Q: How can a nanobody grip a surface where greasy and aromatic side chains lie among charges and exposed backbone? The target is a rhodanese domain-containing protein from Desulfovibrio.

Target sequence: MFLVDVRDAADYEAGHIPGAICYPLPMTIQARLFKRWWLRKLLCSDVCSGVVFYSGGPRCMRSDSAARAAVISGFPDVYNYAGGLEDWMSRGLGVETGPCCEPEAFV

Starting nanobody: QVQLQESGGGSVQAGGSLRLSCVASGSLSKNSIMDWYRQAPGKQRELVAGITSAGRTTYGDFVKGRFTISRDNAKNTVYLQMDSLKPEDTAVYYCAARIFRRDGDIDYYWGHGTQVTVSS

Predicted structure:
Amino acid sequence: MFLVDVRDAADYEAGHIPGAICYPLPMTIQARLFKRWWLRKLLCSDVCSGVVFYSGGPRCMRSDSAARAAVISGFPDVYNYAGGLEDWMSRGLGVETGPCCEPEAFV
Amino acid sequence: QVQLQESGGGSVQAGGSLRLSCVASGSLSKNSIMDWYRQAPGKQRELVAGITSAGRTTYGDFVKGRFTISRDNAKNTVYLQMDSLKPEDTAVYYCAARIFRRDGDIDYYWGHGTQVTVSS
Repeated sequence: MFLVDVRDAADYEAGHIPGAICYPLPMTIQARLFKRWWLRKLLCSDVCSGVVFYSGGPRCMRSDSAARAAVISGFPDVYNYAGGLEDWMSRGLGVETGPCCEPEAFV
Repeated sequence: QVQLQESGGGSVQAGGSLRLSCVASGSLSKNSIMDWYRQAPGKQRELVAGITSAGRTTYGDFVKGRFTISRDNAKNTVYLQMDSLKPEDTAVYYCAARIFRRDGDIDYYWGHGTQVTVSS
């Protein structure tokens, strides 16, 4: 399973859910039109382990958009953590900090 | 519903090693993440390590290569190997499970904790 933070890199670096991968989803017109192709290059063949997308909170549509694109691309185990970082922190859970790096190869 | 039961805590001299175990009773999905947290007296609970069902790991910055998390999915068990222990590692260690649901919510389960005490 892969937990994916779709917020901007700066937000990820300031605090993210422990174990989350940094993969910002820009909201440009080009990104909105080619989201399926772009997300497909990031998502590896290990789809049976599941993918969870999240963003800052329930009012941010980035994670829903990413999850819908992944489902349309044919991945069977796609989750959207709609409450995102806001819900995570409201439960008194800690965050991890660190640089936004490209995802490493998935095994 | 998931119940978590830690074991392997105890007292050890600085520089020593301990291995914690956490057994999950009930059904863990293949899309779960298992964590170890710790809480020292007067401090906030902090992440020690996490592991996905696929074996992807993360560690708290203070670990610095001294601890290793591992997981046996067949036994519903997660382990924390703690080497080169320091008095600062003295805390109650908690097992936790994160289970992401298809409706967009998360279930988070906690064990009862096991005491680790490191003497100088």

A: It has to cover the nonpolar patches without leaving polar groups stranded. Every structure and outcome here is a computed prediction, untested by experiment. Numbering runs sequentially along each chain, with no antibody scheme. Each mutant is compared with the reference, the best design so far.

Q: The binder's Phe100, in CDR3, rests against the target's Met1, Leu3, Val52 and Tyr81. Does F100I strengthen the predicted hold?

A: No, predicted binding gets far weaker. No reliable pose emerges, so there are no new contacts to read. Isoleucine probably cannot span this hydrophobic patch as a flat ring does.

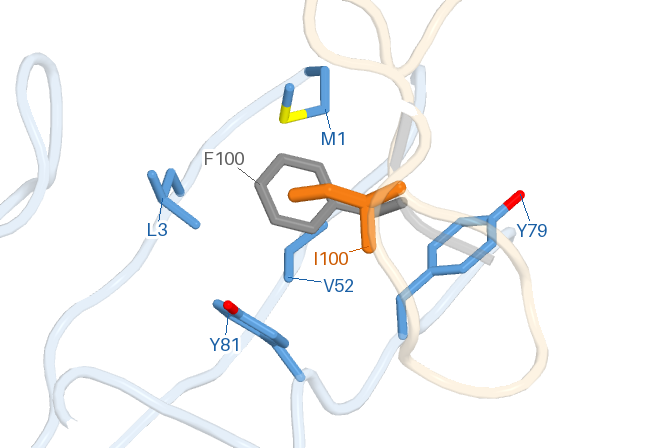
F100I beside target Met1, Leu3, Val52 and Tyr81, with the old side chain gray, the new one orange and target residues blue. Here and below, any dashes link polar atoms that lie close in one sampled model; the text follows the consensus of the predictions, so the two can differ.

Q: Assume A54S is introduced in CDR2, where alanine grazes the target's Met1 and Ser49. Is binding predicted to drop?

A: No, it is predicted to stay level. Serine brushes the same residues, its hydroxyl apparently finding nothing useful. The reference stands.

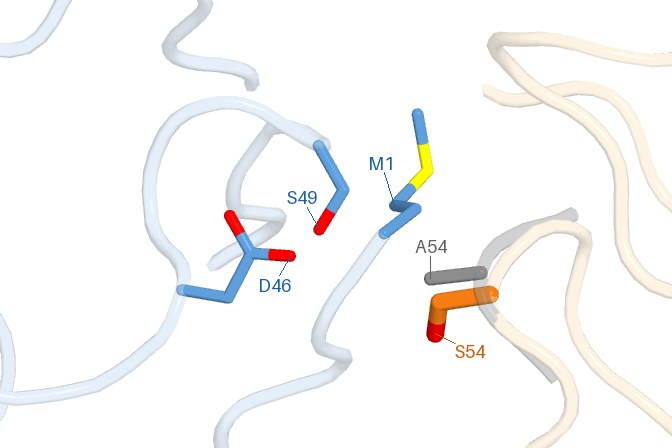
A54S near target Met1, Asp46 and Ser49.

Q: The binder's Thr58 touches target Gly19 and hydrogen-bonds to Glu96, while its Arg102 pairs with target Asp77 and lies against Tyr79. Is a T58S, R102K mutant expected to bind worse?

A: No, better, and it becomes the reference. Ser58 sits against target Pro18. Lys102 keeps both of arginine's partners and adds a hydrogen bond to the target's Val78 backbone. CDR2 also gains backbone bonds to target Met1 and Gly19. The fit may be closer, but neither edit can be credited alone.

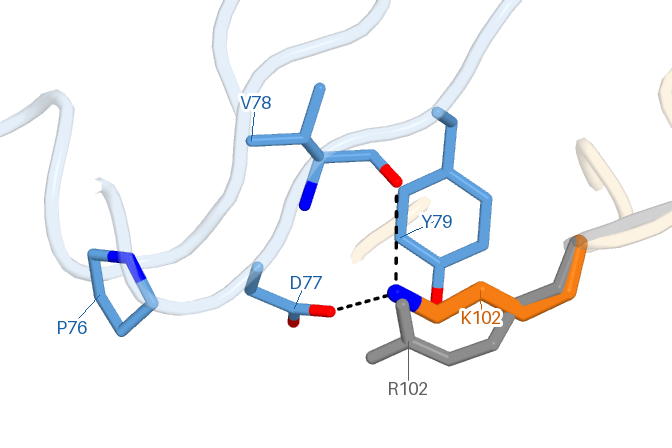
R102K with target Asp77, Val78 and Tyr79.

Q: The binder's Ala54 now leans on target Met1 and Phe2. With A54S here, is modelled binding tighter or looser?

A: Neither; it is about the same. Serine swaps that packing for a hydrogen bond to the Met1 backbone, seemingly an even trade. Alanine stays.

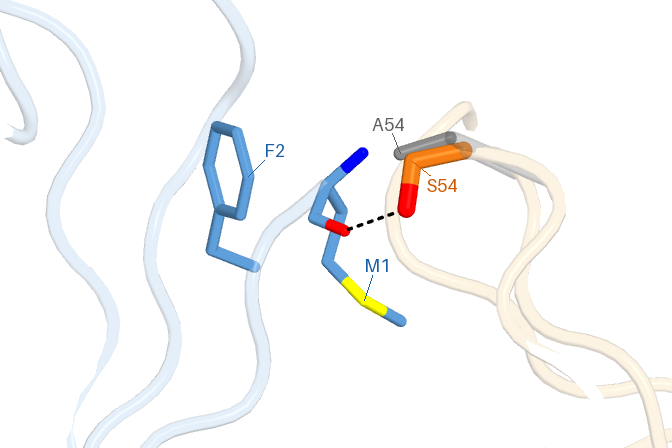
A54S beside target Met1 and Phe2.

Q: Tyr108, in the binder's CDR3, lies against target Arg91. Does Y108R strengthen the computed hold?

A: No, computed binding gets weaker. The new arginine packs on Arg91 and bonds to its backbone, but brings two positive charges together. Repulsion likely outweighs the bond.

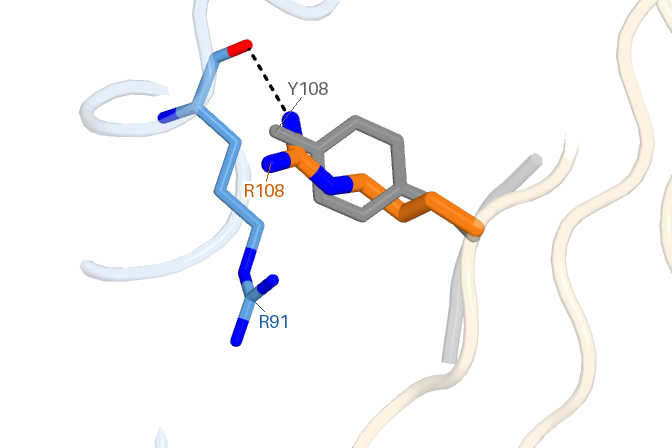
Y108R beside target Arg91.

Q: Assume S58K replaces the CDR2 serine touching target Pro18. Is binding predicted to drop?

A: Yes, it is predicted to drop. Lysine lies on target Gly19 and forms no salt bridge with Glu96. The binder's Ser53 and Ala54 lose their contacts with target Met1, so the long side chain may disturb the loop.

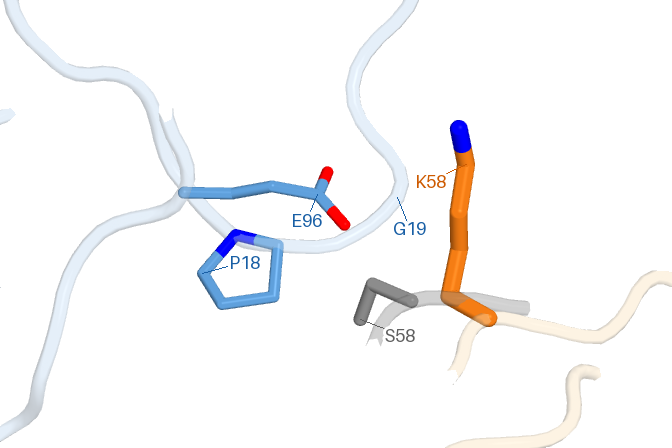
S58K with target Pro18, Gly19 and Glu96.

Q: The binder's Ser53 bonds to the target's Met1 backbone, and its Arg98 rests on target Trp88. Is S53I with R98Y expected to bind worse?

A: Yes, worse. Ile53 packs on Met1, and Tyr98 on Trp88 and Leu93, while the binder's Ala54 leaves Met1. The added nonpolar contact may not repay the lost hydrogen bond, though either edit could be responsible.

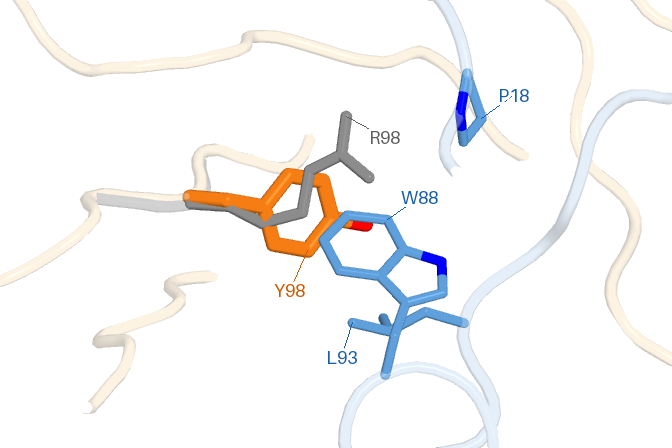
R98Y with target Pro18, Trp88 and Leu93.

Q: Ile106, in CDR3, nestles against the target's Tyr81, Trp88 and Arg91. Does I106Y make modelled binding tighter or looser?

A: Far looser, with no trustworthy pose. A rigid ring tipped with a hydroxyl may fit poorly here, but there are no contacts to confirm that.

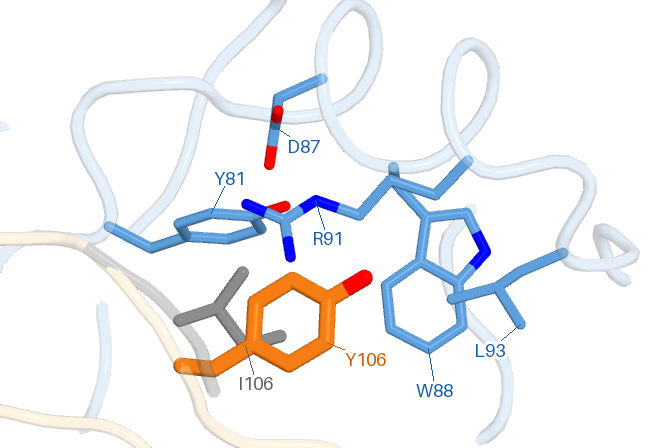
I106Y among target Tyr81, Asp87, Trp88, Arg91 and Leu93.

Q: Does Y108I, replacing the binder's tyrosine against target Arg91, strengthen the predicted hold?

A: Yes, it strengthens predicted binding and is carried forward. Isoleucine only skims target Trp88, Arg91 and Leu93. Elsewhere, the binder's Ile33 reaches target Leu3, and its Arg98 and Ile106 bond to Pro18 and Arg91, though some Met1 contacts go. A smaller, uncharged side chain perhaps lets its neighbors settle.

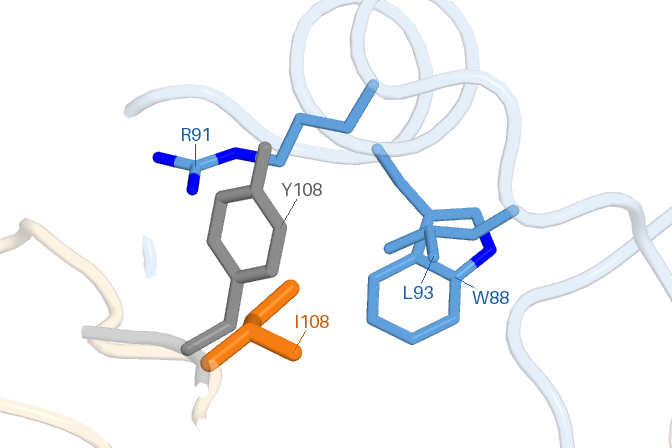
Y108I near target Trp88, Arg91 and Leu93.

Q: Assume T52I is introduced in CDR2, where threonine touches target Met1. Is binding predicted to drop?

A: Yes, a drop is predicted. Isoleucine still touches Met1, but the binder's Ile33, Arg56 and Arg98 lose contacts with target Leu3, Ile21 and Pro18, respectively. The extra bulk may nudge that side of the binder away.

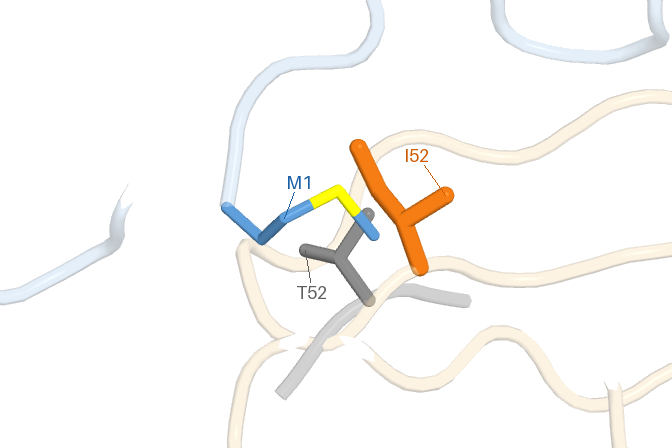
T52I beside target Met1.

Q: The binder's Lys102 bonds to the target's Val78 backbone and lies along Tyr79. Is K102E expected to bind worse?

A: Yes, worse. Glutamate keeps the Tyr79 contact but cannot donate that hydrogen bond. Its negative charge is probably also unwelcome near target Asp77.

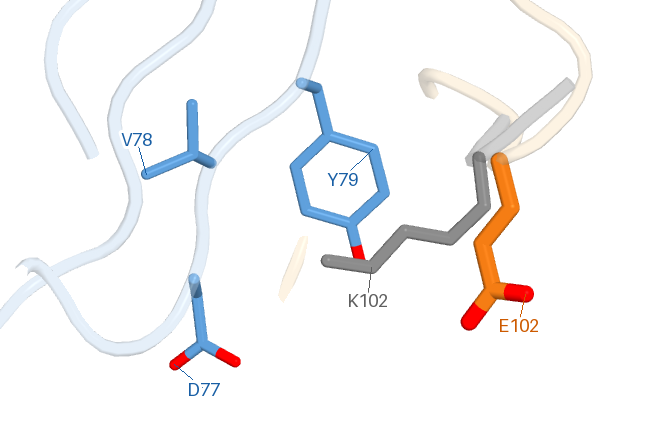
K102E with target Asp77, Val78 and Tyr79.

Q: The binder's Ile106 now packs on target Tyr81 and Trp88, with a backbone bond to Arg91. Is modelled binding tighter or looser with I106W?

A: Looser. Tryptophan keeps both aromatic partners and reaches target Met1 and Leu3. However, the binder's Ile33 and Phe100 lose Leu3, and its Gly104 loses a backbone bond to target Ala82. The ring seems to crowd its neighbors. Size alone cannot be the explanation, since the smaller tyrosine fares worse.

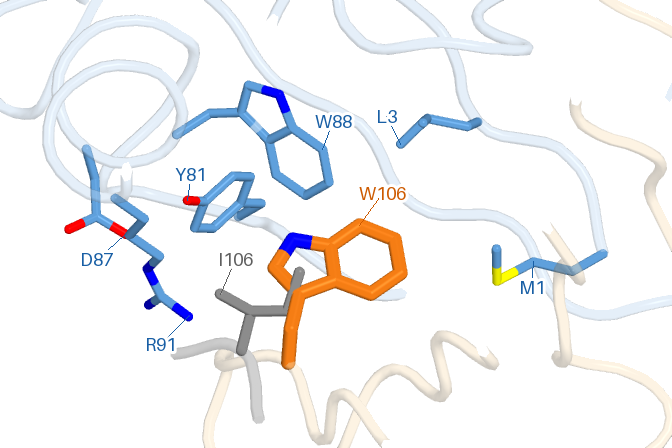
I106W among target Met1, Leu3, Tyr81 and Trp88.

Q: Ser32, in CDR1, hardly meets target Met1. Does S32H strengthen the computed hold?

A: No, computed binding stays roughly where it was. Histidine is just as loosely engaged, suggesting a peripheral position. Serine stays.

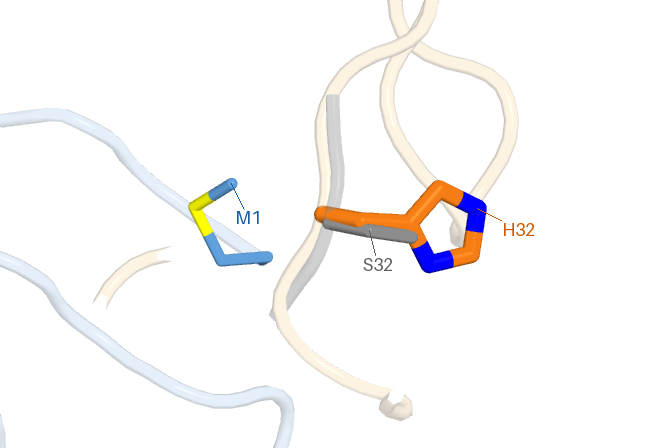
S32H near target Met1.

Q: Assume I33Q replaces the CDR1 isoleucine covering target Met1 and Leu3. Is binding predicted to drop?

A: Yes, it is predicted to fall. Glutamine bonds to the target's Pro18 backbone but gives up that packing, and the binder's Asn31 loses its bond to target Tyr79. A polar amide is likely a poor cover for these greasy residues.

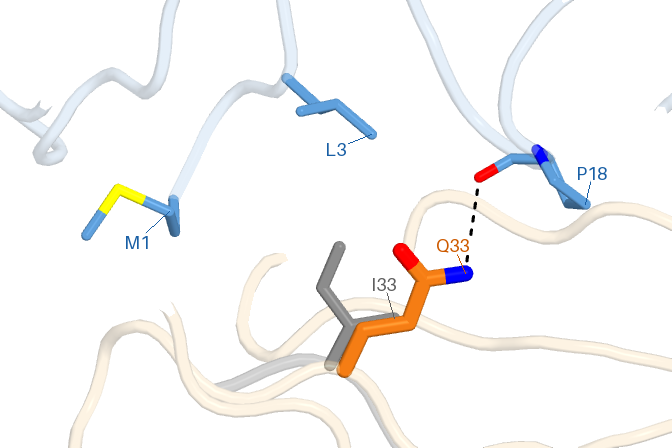
I33Q with target Met1, Leu3 and Pro18.

Q: Gly104, in CDR3, makes a backbone-to-backbone hydrogen bond with target Ala82. Is G104L expected to bind worse?

A: Yes, far worse. Leucine makes no lasting contact, and the binder's Asp105 loses its salt bridge with target Arg91. The close backbone approach probably depends on glycine's small size or flexibility.

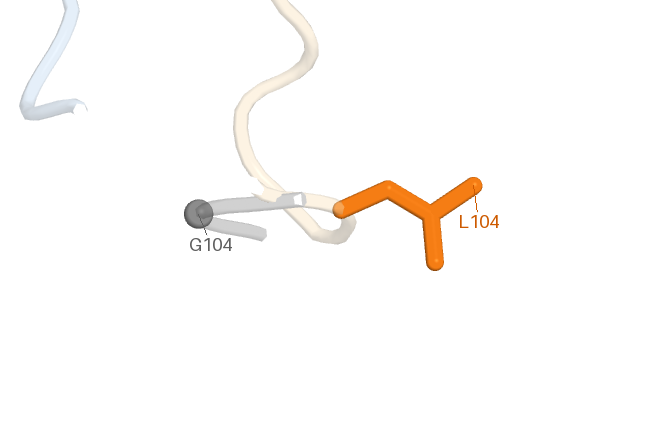
G104L, with the old binder laid onto the new pose and no target residue near enough to draw.

Q: The binder's Arg101 only grazes target Tyr79. Does R101Y make modelled binding tighter or looser?

A: Looser. Tyrosine grazes Tyr79 too, and the contacts offer no clear explanation.

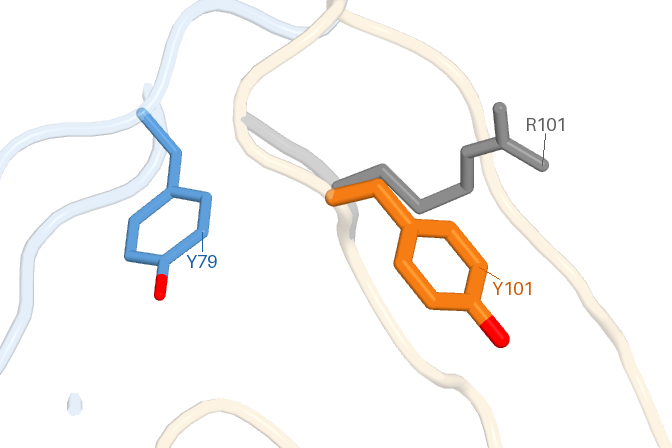
R101Y near target Tyr79.

Q: Asn31, in CDR1, touches target Met1 and Tyr79 and hydrogen-bonds to the latter. Does N31F strengthen the predicted hold?

A: Yes, predicted binding strengthens, making this the reference. The ring spreads across target Gly50, Val52, Asp77 and Tyr79, while the binder's Lys30 and Ser53 gain bonds to the target's Cys48 and Met1 backbones. Burying more surface likely outweighs asparagine's lost bond.

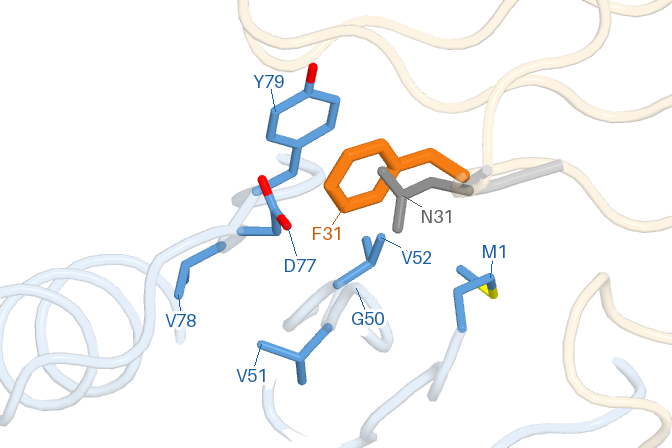
N31F with target Gly50, Val52, Asp77 and Tyr79.

Q: The binder's Tyr59 skims target Glu96, and its Gly104 bonds to target Ala82. Assume Y59K and G104L come together. Is binding predicted to drop?

A: Yes, sharply. Lys59 still only skims Glu96, and the binder's Ser58 loses its bond there. Leu104 presses on Ala82 without the backbone bond. Since G104L alone is predicted to be so costly, it is the likelier cause.

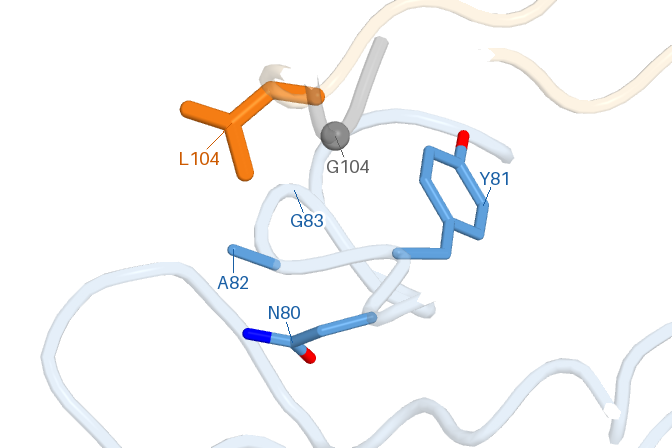
G104L with target Asn80, Tyr81, Ala82 and Gly83.

Q: Is I106M, replacing the binder's isoleucine against target Tyr81 and Trp88, expected to bind worse?

A: No, about equally. Methionine keeps both partners and adds packing and a backbone bond with target Arg91, while the binder's Ser58 loses Glu96. A flexible aliphatic chain apparently fits where rings struggle. Isoleucine stays.

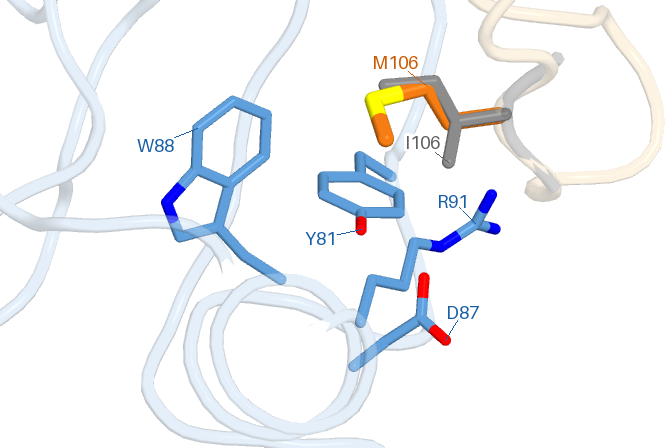
I106M among target Tyr81, Asp87, Trp88 and Arg91.

Q: Which design comes out best?

A: The one carrying N31F, T58S, R102K and Y108I. It is predicted to bind far better than the starting nanobody, and its interface is modelled with confidence.

Final sequence: QVQLQESGGGSVQAGGSLRLSCVASGSLSKFSIMDWYRQAPGKQRELVAGITSAGRTSYGDFVKGRFTISRDNAKNTVYLQMDSLKPEDTAVYYCAARIFRKDGDIDIYWGHGTQVTVSS

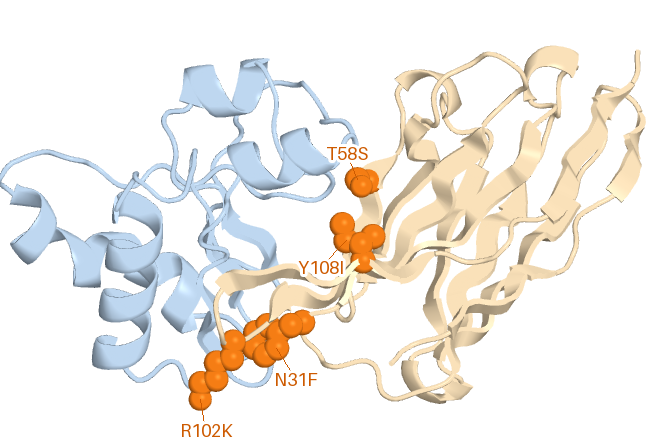
The final complex, with the target pale blue, the binder pale orange and side chains that differ from the start as orange spheres.

Q: What does this target want from a binder?

A: The predictions favor a hydrophobic center. The binder's Phe100 and Ile33 cover target Met1 and Leu3, its Phe31 lies over Val52 and Tyr79, and an aliphatic residue at 106, isoleucine or methionine, meets Tyr81 and Trp88.

Around that center, they favor Gly104 for the backbone bond to target Ala82, a positive side chain at binder position 102 near target Asp77, small residues at 52 and 58, and a modest, uncharged one at 108. Binder positions 32 and 54 tolerate the substitutions tried.

They argue against losing the ring at 100 or the arginine at 101, and against placing a polar amide at 33, bulk at 104, aromatic rings at 106, or like charges beside the target's Asp77 and Arg91.